The starting design, a 116-residue nanobody, had no reliably predicted position on its target, a DUF4178 domain-containing protein from a Cloacimonadota bacterium. All structures and outcomes were computed, and none was measured experimentally.

Starting nanobody: EVQLVESGGGLVQAGGSLRLFCAASGFTFDDYIDAWLRQAPGKRREWVALIYPSGRTKYADSVKDRFTISRDNAKNTVSLQMNSLKPEDTAIYFCAREFPVFGILWGQGTQVTVSS

Target: MLMPLRVGNFWIYGAGFTDDESNLFDGFKIEITGKLEIQYNETEKEVFVFRLSELQGEEWSFLQNVWFNYEDNGLYLYYYNPNTPYEILRVMIHRNPMEIGDEWQSVMNEEASCTENEIEITTNAGMFDCYEITSSNGKGYFCPEVGFVKGLFYIAFWHVINTSLIEYGTTD

Each variant was made from the baseline, meaning the best design up to that point, and compared with it. All edits were in the binder, and numbering runs sequentially along each chain rather than by an antibody scheme.

The first variant carried F102W in CDR3, where the phenylalanine had no assignable contacts. Predicted binding was essentially unchanged, and the edit was not kept. The larger ring left the nanobody's placement uncertain.

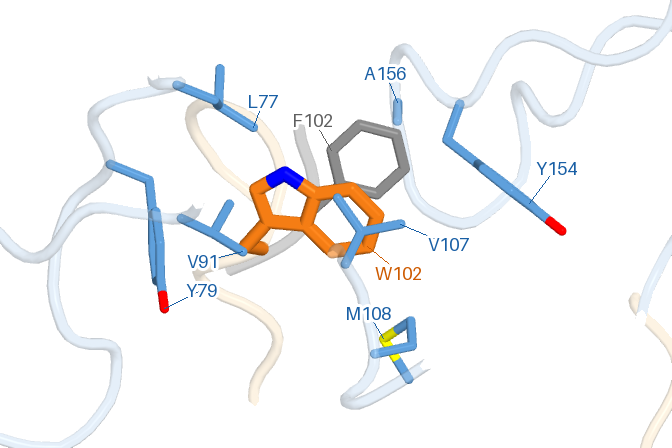
F102W near target Y79, V107 and M108, with the old side chain in gray, the new one in orange and target residues in blue. Here and below, any dashes link polar atoms that lie close in one sampled model; some don't hold up in repeat predictions, and the text doesn't count them.

R56Q/V101W altered CDR2 and CDR3, again at residues without defined partners. The pair was computed to be neutral and still gave no settled pose, so the starting design remained the baseline.

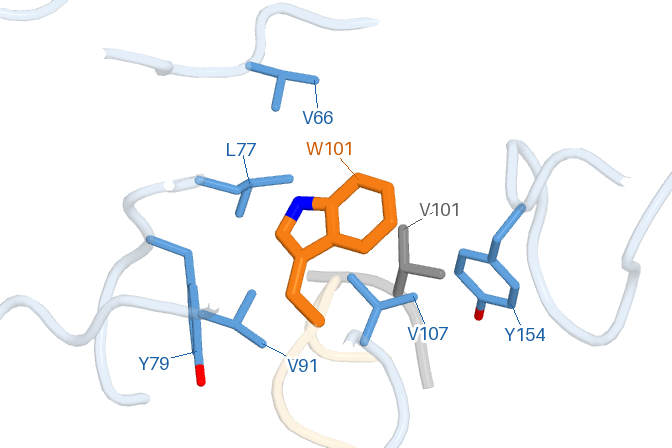
V101W near target V66, L77 and Y79, with the old binder laid onto the new pose.

Y32R/E98Q added a positive charge to CDR1 and removed a negative one from CDR3, neither position having assignable contacts. It was predicted to strengthen binding and became the baseline. A defined pose emerged, in which binder Q98 lay against target A156 and F157 and hydrogen-bonded to the F157 backbone, while binder R32 found no consistent partner. A neutral amide probably suited this hydrophobic spot better than a carboxylate, although the edits were not separated here.

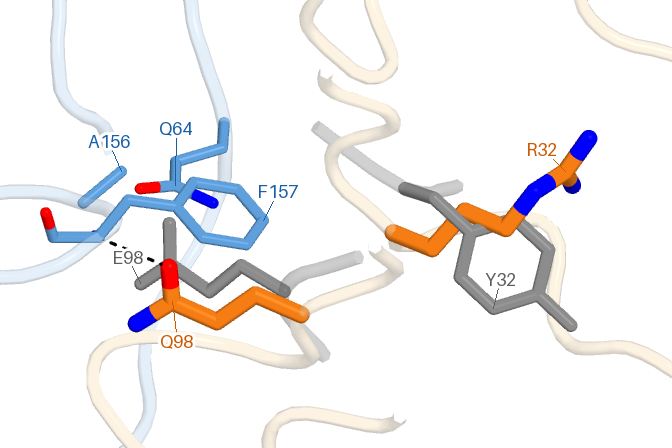
E98Q and Y32R with target Q64, A156 and F157.

In S54A/A96R/I104L, the original CDR2 serine touched target F62 and L63 and hydrogen-bonded to the F62 backbone, while both CDR3 residues rested on target F157. The variant was computed to be strongly unfavorable and was discarded. The pose became uncertain, possibly through loss of the serine hydroxyl or crowding of target F157 by a long, charged arginine.

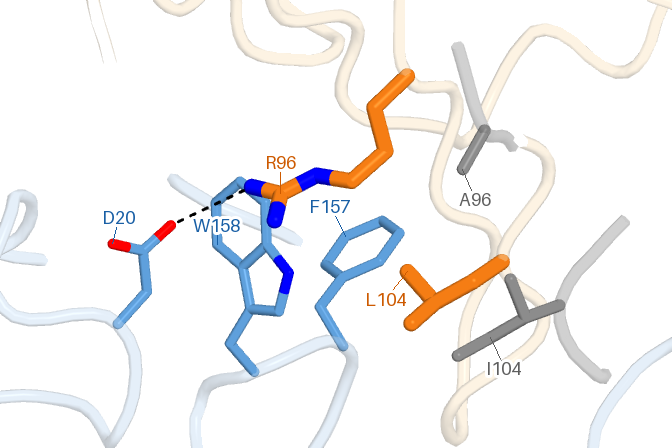
I104L and A96R with target D20, F157 and W158.

A35I/P53S/P100I changed one residue in each CDR, previously in contact with target F157, Q64 and V66, respectively. Binding was predicted to weaken, and the baseline stood. No dependable pose remained. Replacing two prolines may have loosened the loops, or the isoleucines may have been too bulky.

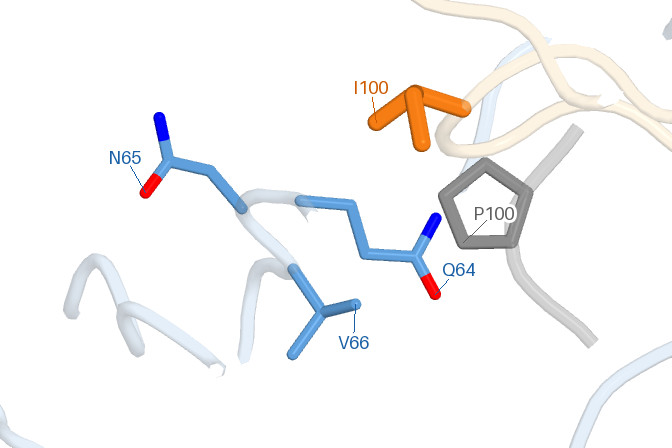
P100I near target Q64, N65 and V66, with the variant laid onto the earlier design's pose.

S54M replaced only the serine that bonded to the backbone of target F62 and touched L63. This edit was predicted to weaken binding greatly and was dropped. The nanobody again lost its defined placement. Since alanine had also been part of an unfavorable variant, this pose plausibly relied on a small hydrogen-bonding side chain beside the target strand.

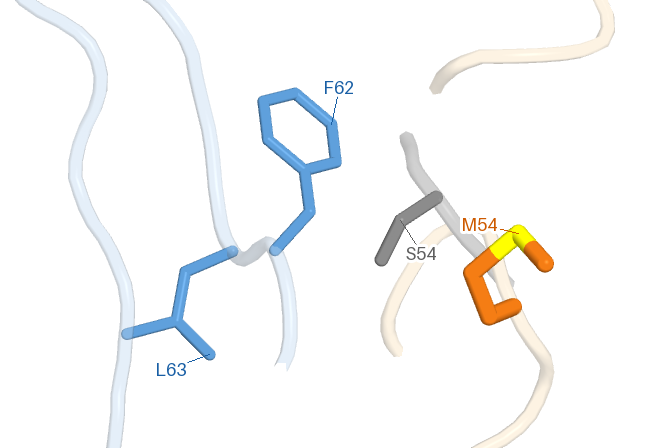
S54M beside target F62 and L63.

R56Y exchanged a CDR2 arginine that formed a salt bridge with target E54, hydrogen-bonded to Q56 and touched L63. The exchange was computed to be favorable and was carried forward. The tyrosine hydrogen-bonded to target E54 and lay across E54, S61 and L63, and binder F27 gained contact with target N83. The ring probably covered the strand surface better while its hydroxyl preserved a polar link to the glutamate.

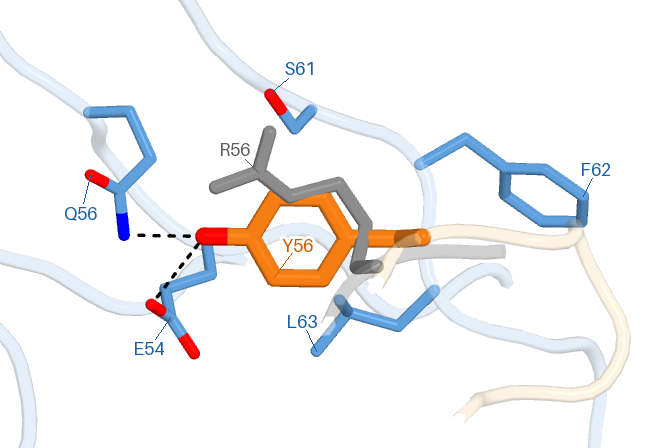
R56Y with target E54, Q56, S61 and L63.

F29L/F102I replaced two phenylalanines, one in CDR1 against target Y80 and P82, the other in CDR3 against Y79. The computed effect was unfavorable, and neither edit was retained. Binder L29 touched target Y80 and Y86, and binder I102 reached target Y79, V91, V107 and M108, but binder F27 and S54 parted from target N83 and L63, respectively. Broader hydrophobic contact at position 102 apparently did not offset the lost rings or the losses elsewhere.

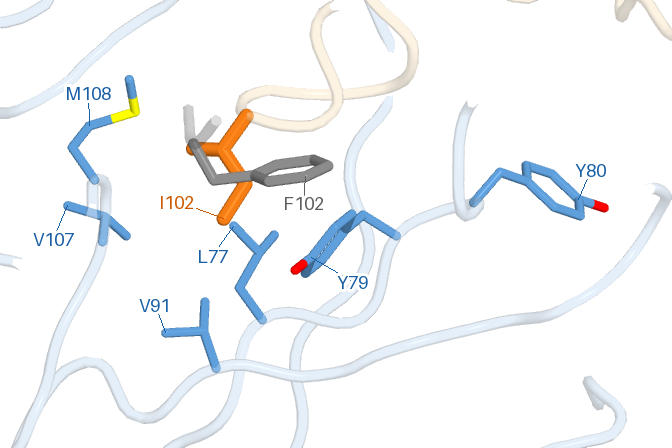
F102I among target Y79, V91, V107 and M108.

L50D/F102D/G103S put polar side chains where a CDR2 leucine met target W158, the CDR3 phenylalanine met Y79 and the adjacent glycine grazed M108. Predicted to strengthen binding, this variant became the baseline. The pose shifted, and binder D50 hydrogen-bonded to target W158 and H159. Binder D102 touched target Y79 and V107 and bonded to the M108 backbone, while binder S103 touched target Y79 and bonded to the Y80 backbone. Binder D31 also gained a hydrogen bond to target N65. These directional bonds may have positioned the loops more precisely, but no single edit could be credited.

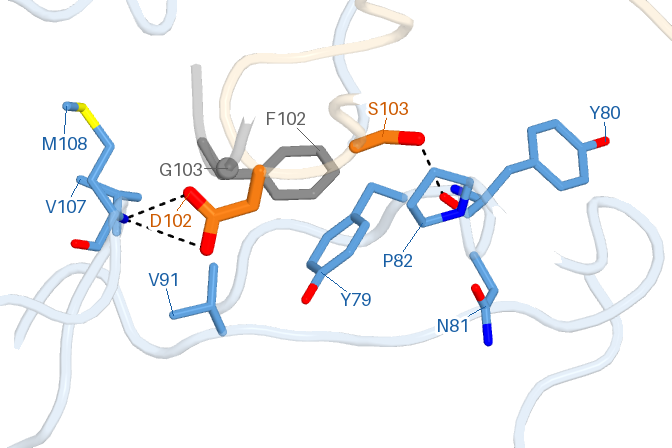
F102D and G103S with target Y79, Y80, V107 and M108.

Y52M replaced a CDR2 tyrosine lying against target L63. It was computed to be unfavorable and was set aside. Methionine still reached that leucine, but the binder lost its D31 hydrogen bond to target N65, along with contacts from binder K58 and V101 to target F25 and A156. The rigid ring may have braced the wider interface in a way that a flexible chain could not.

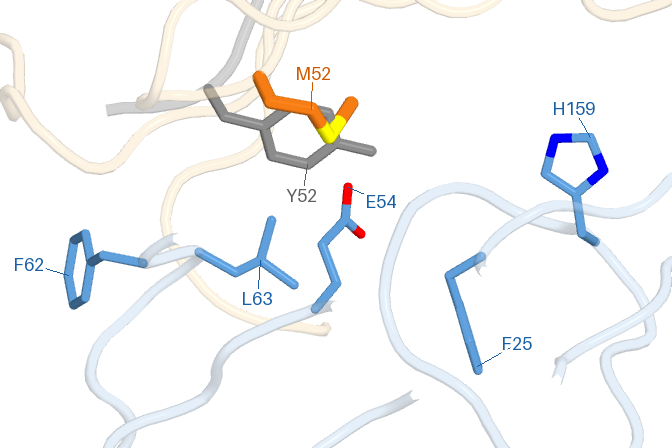
Y52M near target F25, F62 and L63.

D50N neutralized the aspartate that hydrogen-bonded to target W158 and H159. Predicted binding stayed about level, so aspartate was retained. The asparagine had no persistent contact, and the pose moved, bringing binder P53 and S54 onto target Q64 and F62 while breaking the bond from binder D31 to target N65. The aspartate's bonds thus seemed dispensable when other contacts compensated.

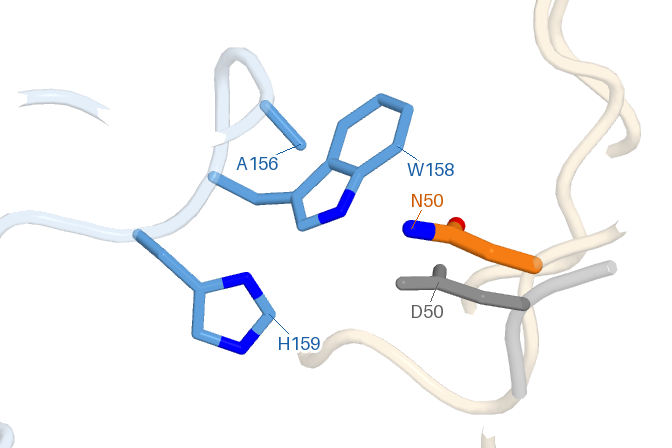
D50N with target A156, W158 and H159.

P100A removed the ring of a CDR3 proline that by then rested on target Y79. The edit was computed to be favorable and entered the baseline. Alanine kept that contact, binder F27 and F29 gained packing against target Y86 and W67, and binder Y56 regained its hydrogen bond to target E54. Relief of the proline's backbone constraint may have let the loops settle. Small size could also have mattered, since isoleucine here had belonged to an unfavorable variant.

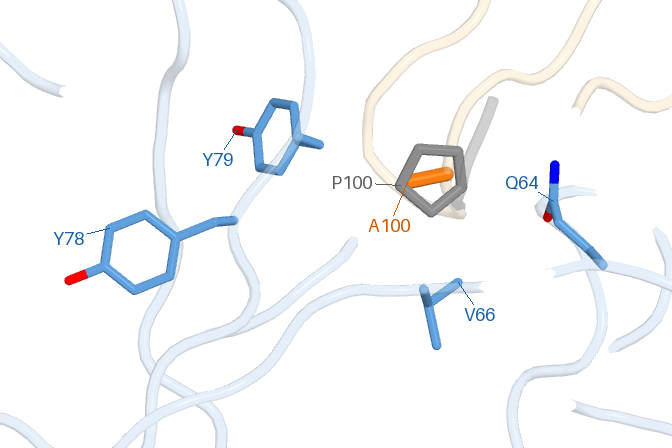
P100A near target Q64, V66 and Y79.

D50L restored the original leucine in place of the aspartate bonded to target W158 and H159. The reversion was predicted to weaken binding sharply and was rejected. Leucine contacted target F157 instead, as did binder A35, L37 and A96, while binder A35 left target W158 and binder W47 left target H159. Because asparagine had been tolerated, polarity rather than charge probably maintained the fit around this target loop.

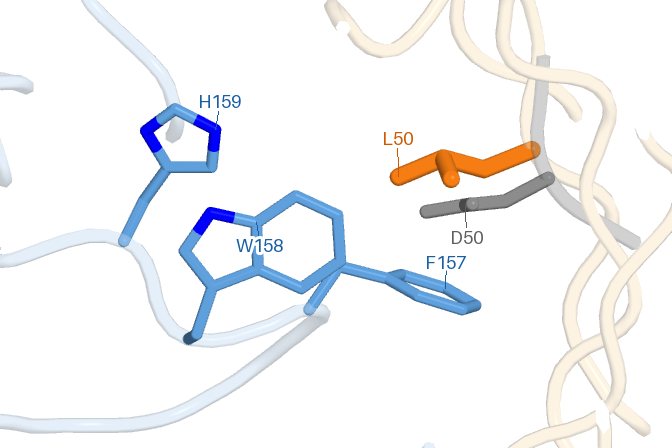
D50L with target F157, W158 and H159.

S103R/L105F enlarged two CDR3 residues: the serine that touched target Y79 and bonded to the Y80 backbone, and a leucine against P82. Weaker binding was predicted, and the baseline was kept. Both new side chains contacted target P82, and arginine still touched Y79, but the backbone bond disappeared, as did one from the binder Q98 backbone to target Q64. Extra bulk seemingly did not repay the lost hydrogen bonds.

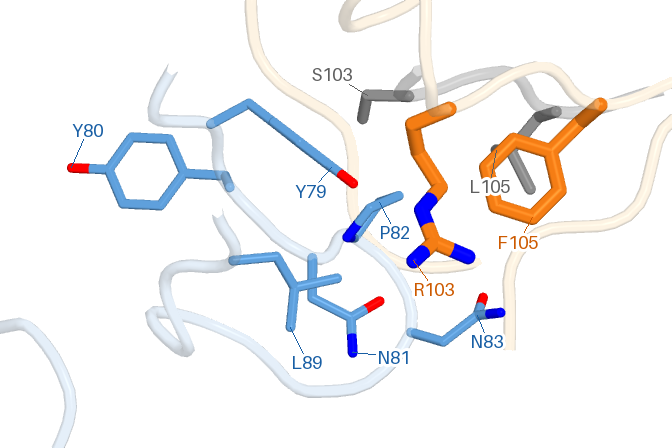
S103R and L105F with target Y79, Y80 and P82.

I33P/D102L replaced a CDR1 isoleucine against target Q64 and the aspartate that touched Y79 and V107 and bonded to the M108 backbone. The pair was computed to be highly unfavorable and was not adopted. Proline only brushed the target, and leucine met target V91, V107 and M108 without the hydrogen bond. Binder F27, F29 and D31 also lost interactions, so distortion of CDR1 may have contributed alongside the missing CDR3 bond.

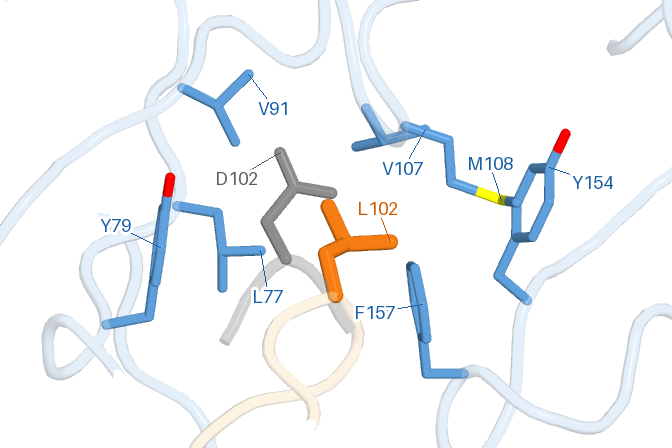
D102L among target Y79, V91, V107 and M108.

R32Y reverted a CDR1 arginine that made only glancing contact with target Q64. It made no appreciable difference to predicted binding, and arginine stayed. Tyrosine was equally peripheral, with nearby contacts both gained and lost. This suggested that E98Q had driven the earlier paired gain, although the surrounding design had since changed.

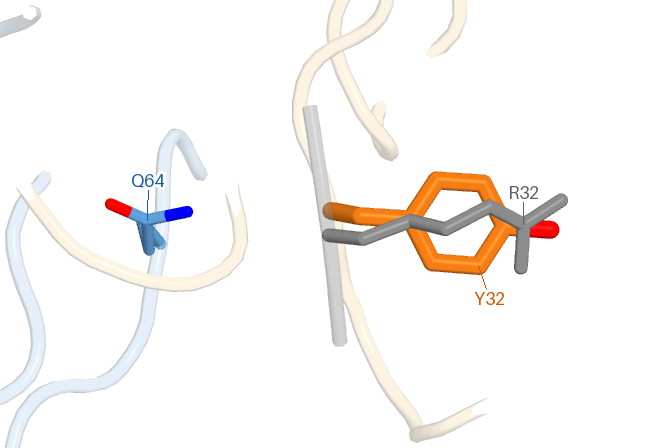
R32Y beside target Q64.

The best design overall was the baseline established by P100A, carrying Y32R/L50D/R56Y/E98Q/P100A/F102D/G103S. It had a confidently modelled interface and was predicted to bind far more strongly than the starting nanobody.

Final nanobody: EVQLVESGGGLVQAGGSLRLFCAASGFTFDDRIDAWLRQAPGKRREWVADIYPSGYTKYADSVKDRFTISRDNAKNTVSLQMNSLKPEDTAIYFCARQFAVDSILWGQGTQVTVSS

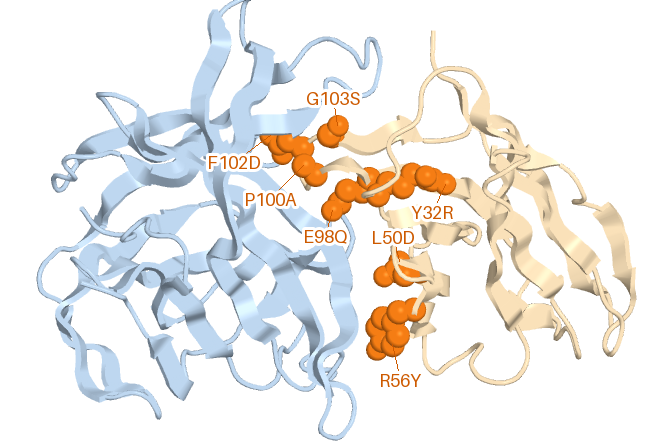
The whole final complex, with the target in pale blue, the binder in pale orange and side chains that differ from the start as orange spheres.

Taken together, the predictions favored a binder that surrounded the target's F157–H159 segment with hydrophobic packing and well-placed polar groups. Binder A35, A96 and I104, with framework L37, W47 and W106, supplied the packing. Binder position 98 was well served by glutamine, which bonded to target Q64 and the backbone of I155 and F157, and position 50 by aspartate or asparagine.

Along the target strands bearing E54 and L63, the predictions favored tyrosine at binder positions 52 and 56, beside a salt bridge from binder K58 to target E54. The rings of binder F27 and F29 covered target W67, Y80, P85 and Y86. Near target Y79, the preferred CDR3 had a small alanine at 100 and short polar side chains at 102 and 103 that could bond to the target backbone.

The clearest things to avoid, according to the predictions, were leucine at binder position 50 and methionine at 52 or 54, the latter tested only in an earlier pose. Evidence from combined edits also argued, less firmly, against proline at 33, arginine at 96 or 103, and aliphatic residues at 102, even where they added hydrophobic contacts.